# Nanobody variants against a PqqA binding protein

Target, a PqqA binding protein from Pseudomonadota: MGEPRRVAFDHSVPLSIAKYFRFQWEPAQNCHVLLYPEGMVKLPGSAGEIMKRVDGTKSLDSIVEALQSAFPEAPDLRADVVDFLEVAHGNGWIRPANAQ

Starting nanobody: ELQLVESGGGLVQAGGSLTVSCAASGFSIFFLNLGWSRQAPGKERELVAYIIFGEIIFYEDTVKGRFTISRDNAKNTLYLQMNSLKPEDTAMYYCARPYLNTGREVYWGQGTQVTVSG

This is the structural model for those sequences.
Amino acid sequence: MGEPRRVAFDHSVPLSIAKYFRFQWEPAQNCHVLLYPEGMVKLPGSAGEIMKRVDGTKSLDSIVEALQSAFPEAPDLRADVVDFLEVAHGNGWIRPANAQ
Amino acid sequence: ELQLVESGGGLVQAGGSLTVSCAASGFSIFFLNLGWSRQAPGKERELVAYIIFGEIIFYEDTVKGRFTISRDNAKNTLYLQMNSLKPEDTAMYYCARPYLNTGREVYWGQGTQVTVSG
């Protein structure tokens, strides 16, 4: 109980933010957010960096490549990104292209 | 190269509090999922708390409500605040980089000993 629900998906398909949410920068919170009718999800720091790249055109694999290119000093981030995006999928924040 | 060094362990009475720290160098912890594992004598290592990107935080049920994980990106340091300590919390505490999809952990340090008496 209390563990994040992780839902796997094909890492090669494009990802988008689920239509229930509006992704934006929120100056009052000094971070990106996902807005929905009853509230918001804060996406501070690195969560915001990942979600900026969830644009309907990039897969998880492509997002990892983009992050490694933008932050060349980073260690291999793939497993960290996998864990986050699978949690995001389980929360319903993102939608893989082949999801039903 | 990323290096993680634990500190702040010690002997504490049951019901007491203690904070352990994990100082990182070589890379910012900004992009890392990080957590705390512990290993009591004769037992397997267990992940007790972790932070995933976006400040998604988890606690093992036996420590929930008593332990608080946090990080300070400016100091590049991960913390575990432990309150209401019990003898069963006695263990070597390691900071770790968990990989939840595989169940594996990566860790670097020797750990810091927490001993709860009484």
């Amino acid at each position: 109980m209390g563990e994040p629900r992780r839902v796997a998906f094909d890492h090669s398909v494009p990802l988008s933010i689920a239509k229930y949410f509006r992704f934006q920068w929120e100056p009052a919170q000094n971070c990106h957010v996902l807005l929905y009718p009853e509230g918001m999800v804060k996406l501070p720091g690195s969560a915001g960096e990942i979600m900026k790249r969830v644009d309907g055109t990039k897969s998880l694999d492509s997002i990892v490549e983009a992050l490694q290119s933008a932050f060349p000093e980073a260690p291999d981030l793939r497993a960290d990104v996998v864990d986050f995006l699978e949690v995001a999928h389980g929360n319903g924040w993102i939608r893989p292209a082949n999801a039903q | 190269e990323l290096q993680l060094v634990e500190s702040g362990g010690g002997l504490v009475q049951a019901g007491g509090s203690l904070t352990v720290s994990c100082a990182a160098s070589g890379f910012s912890i900004f992009f890392l999922n990080l957590g705390w594992s512990r290993q009591a004598p004769g037992k397997e290592r267990e992940l007790v708390a972790y932070i995933i990107f976006g400040e998604i935080i988890f606690y093992e049920d036996t420590v929930k409500g008593r332990f608080t994980i946090s990080r300070d990106n400016a100091k590049n340091t991960l913390y575990l605040q432990m309150n209401s300590l019990k003898p069963e919390d006695t263990a070597m505490y390691y900071c770790a980089r968990p990989y939840l999809n595989t169940g594996r952990e990566v860790y670097w340090g020797q750990g810091t000993q927490v001993t709860v008496s009484g």

The site centered on two helical stretches of the target, Ser46 to Ile50 and Leu77 to Val87, with neighboring loops and the N-terminus. The binder's CDR1 lay against target Ser46, Phe71 and Pro75, CDR2 covered target Phe84, and CDR3 met the target's acidic Asp80 and Asp83. Numbering runs sequentially along each chain, without an antibody scheme.

Every structure and outcome here reflects a computed view of the interface, not a laboratory measurement. Each candidate was built on and compared with the template, the best design up to that point.

## 1. Gly54Asp

With Gly54Asp in CDR2, the binder was predicted to grip the target more tightly than the starting design did. Glycine had only grazed target Pro44 and Ala47. Aspartate rested against Pro44 and hydrogen-bonded to the backbone and side chain of target Ser46. Carboxylates suit the exposed amides at the start of a helix, which may explain the gain. This candidate became the template.

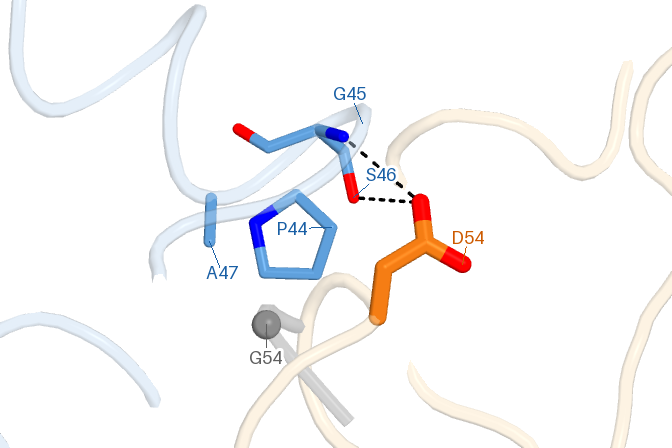
Gly54Asp beside target Pro44, Ser46 and Ala47, with the old side chain gray, the new one orange and target residues blue. Only one of the repeated predictions is pictured each time, with dashes for its possible hydrogen bonds; only those that persist from model to model count as bonds in the text.

## 2. Asn101Phe

With Asn101Phe in CDR3, predicted engagement was far worse than the template's. The ring reached target Val82, and the backbone bond to target Asp83 survived. However, binder Phe53 lost its hydrogen bonds to target Ser46 and Ala47, suggesting that the added bulk disturbed the fit elsewhere.

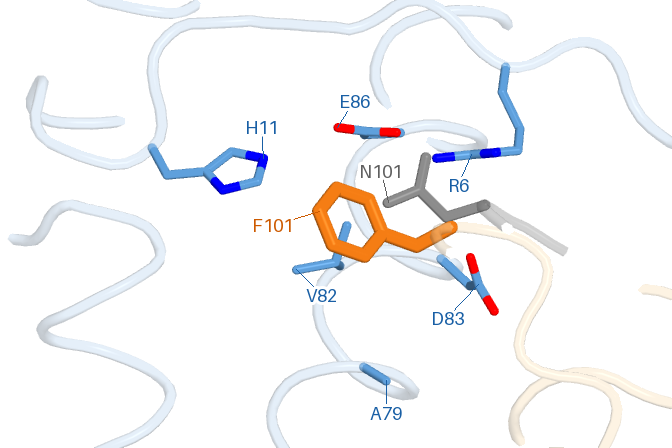
Asn101Phe near target Arg6, Val82 and Asp83.

## 3. Leu32Phe

The Leu32Phe variant showed much poorer predicted binding. This CDR1 leucine had leaned on target Pro75. A rigid ring may have been too large there, but the variant could not be placed reliably on the target.

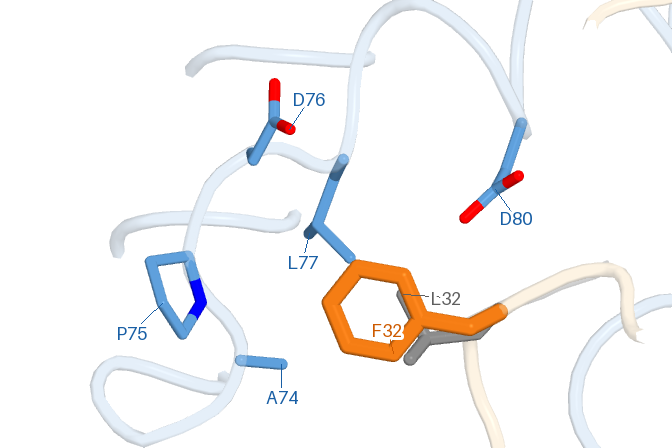
Leu32Phe near target Pro75, Leu77 and Asp80.

## 4. Phe27Arg, Phe53Tyr and Phe58Leu

Together, Phe27Arg, Phe53Tyr and Phe58Leu were predicted to make the nanobody bind worse. In CDR1, Arg27 added a hydrogen bond to the backbone of target Pro75. In CDR2, Tyr53 bonded to the backbone of target Val81 but gave up bonds to target Ser46 and Ala47. Binder Leu58 kept target Pro4 while releasing Gly2 and Glu3. No single edit could be blamed.

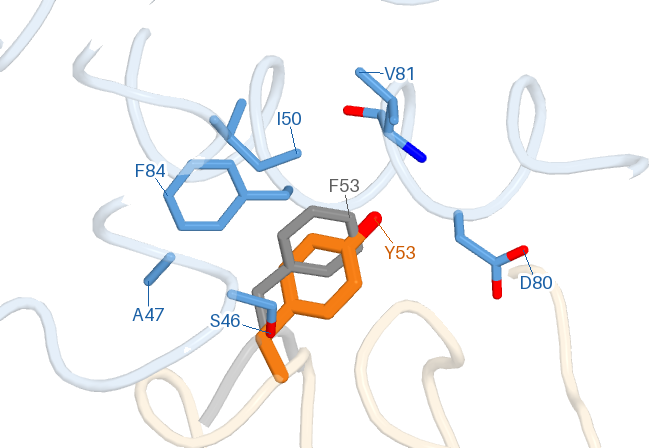
Phe53Tyr among target Ser46, Ile50, Val81 and Phe84.

## 5. Ile56Val

Introducing Ile56Val into CDR2 decreased predicted affinity. Isoleucine had filled a hydrophobic patch formed by target Pro4, Phe84, Val87 and Trp93. Valine, one carbon shorter, merely brushed Pro4, so reach appeared to matter.

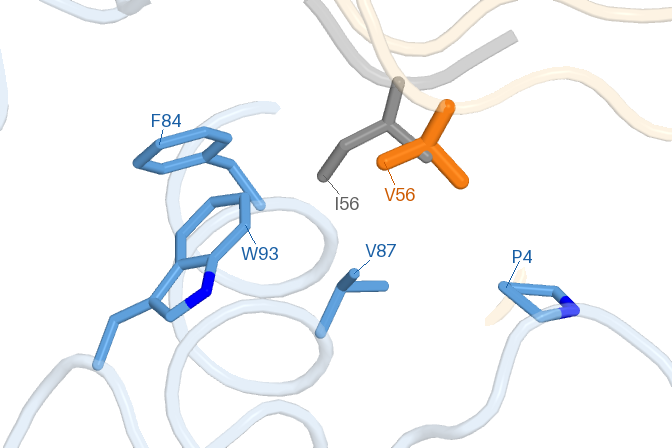
Ile56Val facing target Pro4, Phe84, Val87 and Trp93.

## 6. Leu100Ile

Once Leu100Ile was made in CDR3, the modeled grip loosened. Leucine had nestled against target Arg6 and Asp83, bonding to both through its backbone. Isoleucine retained only Asp83, perhaps because branching closer to the backbone changed the loop's fit.

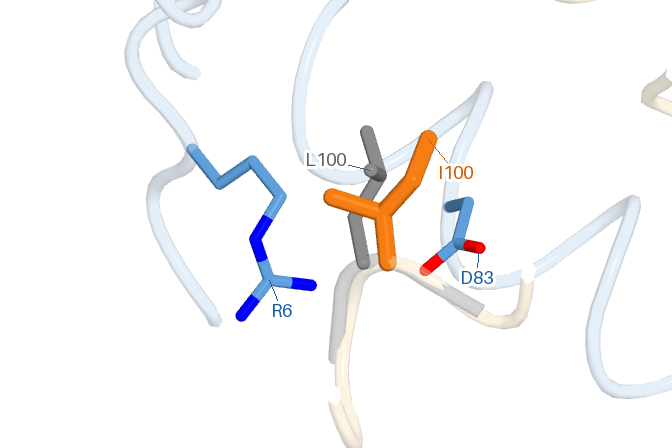
Leu100Ile beside target Arg6 and Asp83.

## 7. Leu32Asp

With Leu32Asp in place, the target was predicted to be engaged far worse, and no dependable arrangement of the complex emerged. The edit replaced a nonpolar partner for target Pro75 with a negative charge, probably unwelcome near target Asp80.

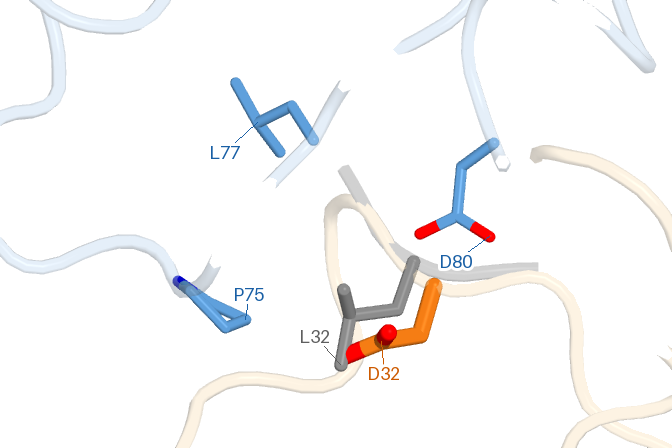
Leu32Asp near target Pro75, Leu77 and Asp80.

## 8. Leu32Tyr

The Leu32Tyr variant showed much poorer computed binding. Where leucine had touched target Pro75, tyrosine hydrogen-bonded to that residue's backbone and spread over target Ala74, Leu77 and Asp80. Meanwhile, CDR2 lost contacts with target Pro44, Ser46 and Ala47. Accommodating a ring here may have cost more than its local contacts returned.

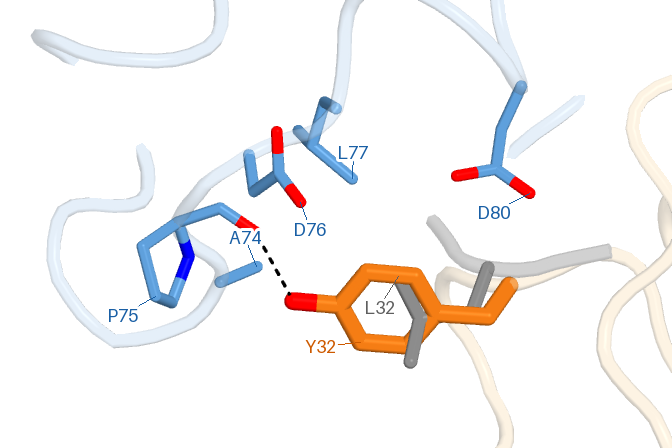
Leu32Tyr among target Ala74, Pro75, Leu77 and Asp80.

## 9. Asp54Asn, Arg97Trp and Tyr99Phe

Combining Asp54Asn, Arg97Trp and Tyr99Phe made predicted binding far worse, leaving the binder's placement uncertain. In the template, Asp54 had bonded to target Ser46, Arg97 had formed a salt bridge with target Asp80, and Tyr99 had covered target Ala79. Losing the bridge was a plausible cause, though this candidate did not isolate it.

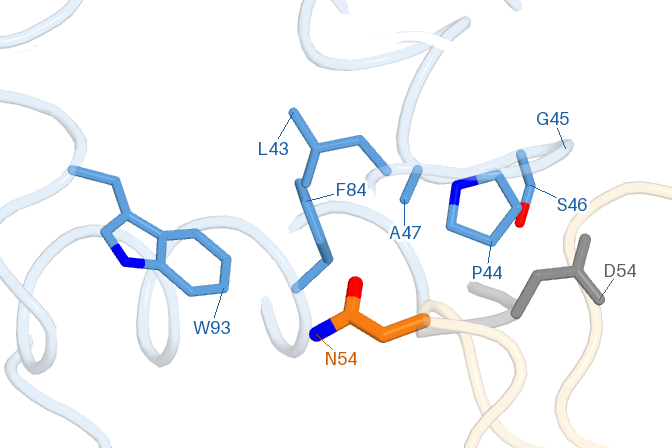
Asp54Asn near target Pro44, Ser46 and Ala47.

## 10. Asn33Thr, Phe53Gly and Phe58Val

Introducing Asn33Thr, Phe53Gly and Phe58Val increased predicted affinity. In CDR1, Thr33 kept a backbone bond to target Asp80 and exchanged asparagine's other contacts there for a hydrogen bond to target Asp83. Binder Gly53 surrendered the ring's broad packing between the helices but retained a backbone bond to target Ala47, while binder Val58 touched only target Pro4.

Binder Phe31, Leu32 and Ile52 gained contacts with target Ile50, Asp80 and Asp83, respectively. Smaller side chains may have let the loops settle closer, although credit belonged to the set. All three edits entered the template.

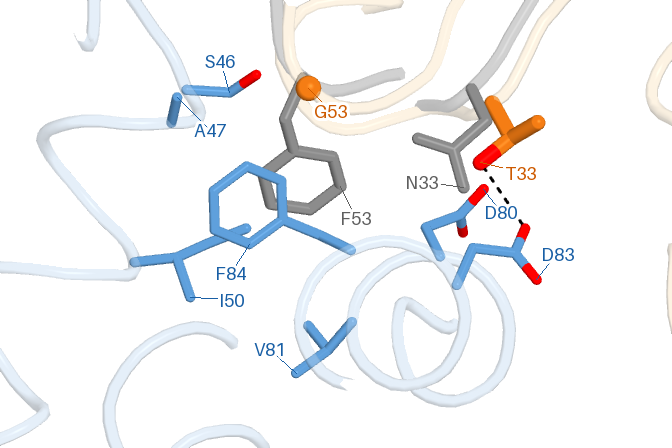
Phe53Gly and Asn33Thr near target Ala47, Asp80, Asp83 and Phe84.

## 11. Gly53Leu

After Gly53Leu, the binder was expected to hold the target more loosely than the new template did. Leucine touched target Ser46, Ile50 and Phe84, but the backbone bond to target Ala47 disappeared, and binder Asp54 and Glu55 left target Pro44. Close backbone approach seemed more valuable than filling this space.

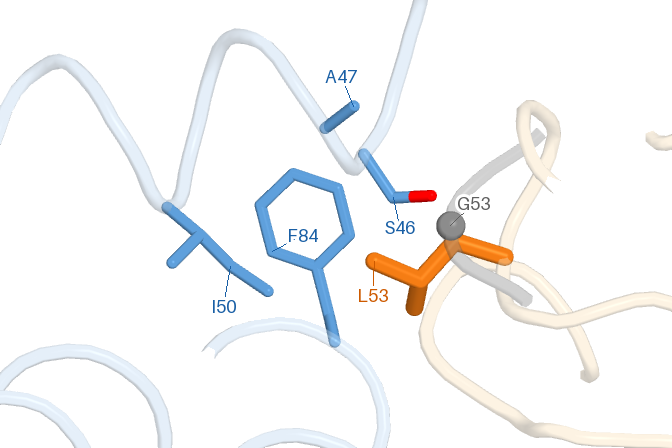
Gly53Leu among target Ser46, Ala47, Ile50 and Phe84.

## 12. Pro98Leu

With Pro98Leu in CDR3, predicted engagement improved. Proline had scarcely reached target Asp83, and leucine only skimmed Asp80 and Asp83. Elsewhere, framework Leu47 gained target Met1, while binder Glu55 and Leu100 lost packing against target Pro44 and Arg6, respectively. These contacts did not explain the improvement. The edit was carried into the template.

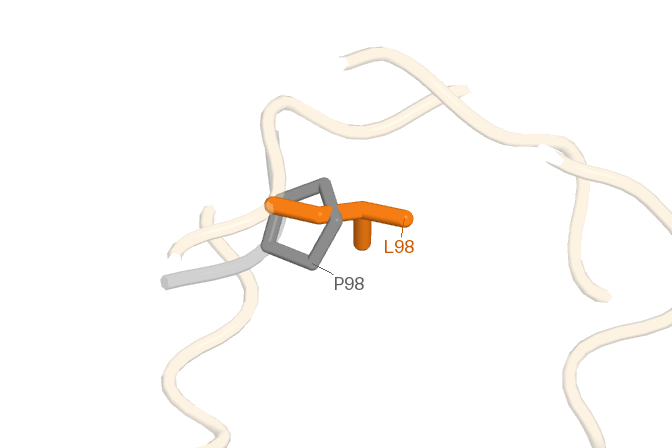
Pro98Leu, with no target residue close enough to be drawn.

## 13. Phe27Ile

The Phe27Ile variant showed poorer predicted binding. Both side chains touched target Pro75, but binder Ser28 lost its backbone bond and packing with target Glu73, and binder Leu32 left Pro75. The ring may have supported the shape of CDR1.

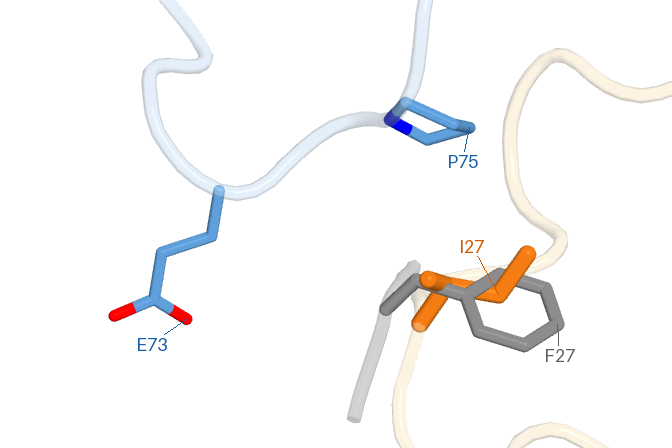
Phe27Ile beside target Glu73 and Pro75.

## 14. Ile52Asn, Gly53His and Leu98Tyr

Ile52Asn, Gly53His and Leu98Tyr together were predicted to make the nanobody bind far worse. Binder Ile52 had lain against target Asp83 and Phe84, whereas neither Asn52 nor Tyr98 kept a consistent target contact. Binder His53 hydrogen-bonded to target Ser46 and Asp80, but binder Thr33 lost its bond to Asp83. The effects of the three edits could not be separated.

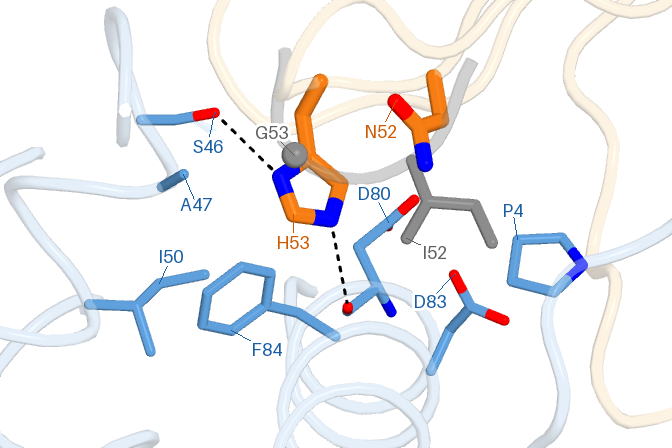
Gly53His and Ile52Asn near target Ser46, Asp80, Asp83 and Phe84.

## 15. Arg97Asn

Introducing Arg97Asn into CDR3 sharply decreased predicted affinity and yielded no trustworthy binding geometry. Arginine had paired with target Asp80 and hydrogen-bonded to the backbone of target Asp76. Asparagine, like the earlier tryptophan, lacked the positive charge that this acidic surface probably required.

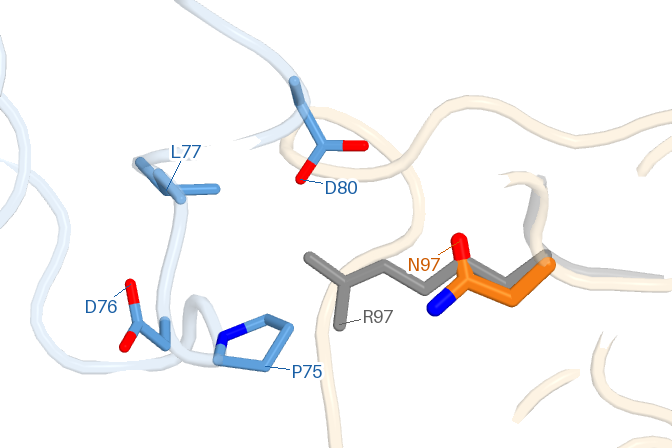
Arg97Asn, laid onto the template's pose, near target Asp76 and Asp80.

## 16. Thr33Ala

Once Thr33Ala was made, the computed grip was far looser. Alanine preserved the backbone bond to target Asp80 but had no hydroxyl for target Asp83. Binder Leu100 and Asn101 regained backbone bonds to Asp83, apparently a poor substitute.

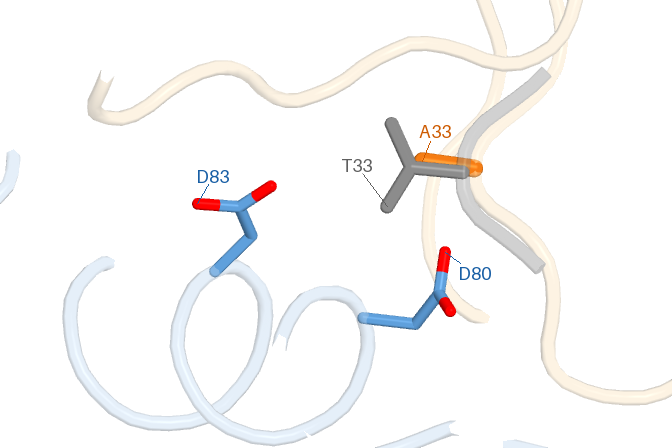
Thr33Ala beside target Asp80 and Asp83.

## 17. Phe30Pro, Asp54Tyr and Asn101Tyr

With Phe30Pro, Asp54Tyr and Asn101Tyr, predicted engagement was far worse, and the complex could not be modeled with confidence. Binder Phe30 had covered target Gly45, Ser46, Glu49 and Phe71 and bonded to Ser46 through its backbone. Binder Asp54 and Asn101 had bonded to target Ser46 and Arg6, respectively. Proline's constrained backbone or either bulky tyrosine could have been responsible.

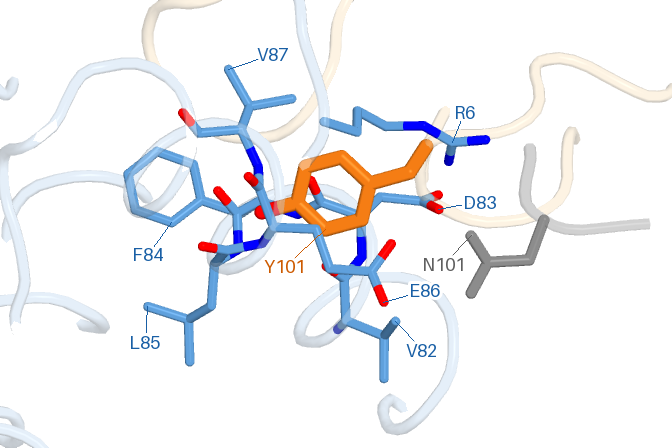
Asn101Tyr, laid onto the template's pose, near target Arg6, Asp83 and Glu86.

## The best design

Candidate 12 ranked highest, carrying Asn33Thr, Phe53Gly, Gly54Asp, Phe58Val and Pro98Leu. Its interface was modeled confidently, and its predicted binding was far better than the start's.

Final sequence: ELQLVESGGGLVQAGGSLTVSCAASGFSIFFLTLGWSRQAPGKERELVAYIIGDEIIVYEDTVKGRFTISRDNAKNTLYLQMNSLKPEDTAMYYCARLYLNTGREVYWGQGTQVTVSG

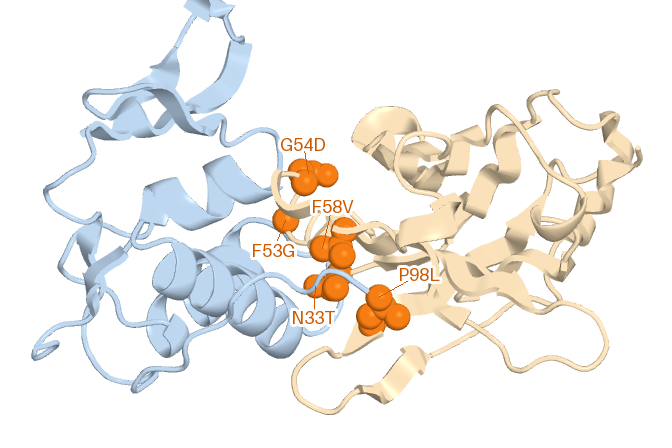
The final complex, with the target pale blue, the binder pale orange and side chains that differ from the start as orange spheres.

## What this target wants

The predictions favored three polar anchors on the binder: a positive Arg97 for target Asp80, a hydroxyl at Thr33 for target Asp83, and a carboxylate at Asp54 for target Ser46. Around them, they preferred closely fitted hydrophobic residues: Phe27 and Leu32 at target Pro75, Ile56 at target Phe84 and Val87, and Leu100 near target Arg6 and Asp83. Binder Phe30, Phe31 and Ile52 also supplied packing but were never edited alone. Leucine was preferred to proline at binder position 98, for unclear reasons.

The predictions disfavored rings or a negative charge at binder position 32, refilling position 53, shortening position 56 and placing an aromatic residue at 101. Extra local contacts generally did not pay when they came at the expense of CDR2's hold on target Pro44 to Ala47.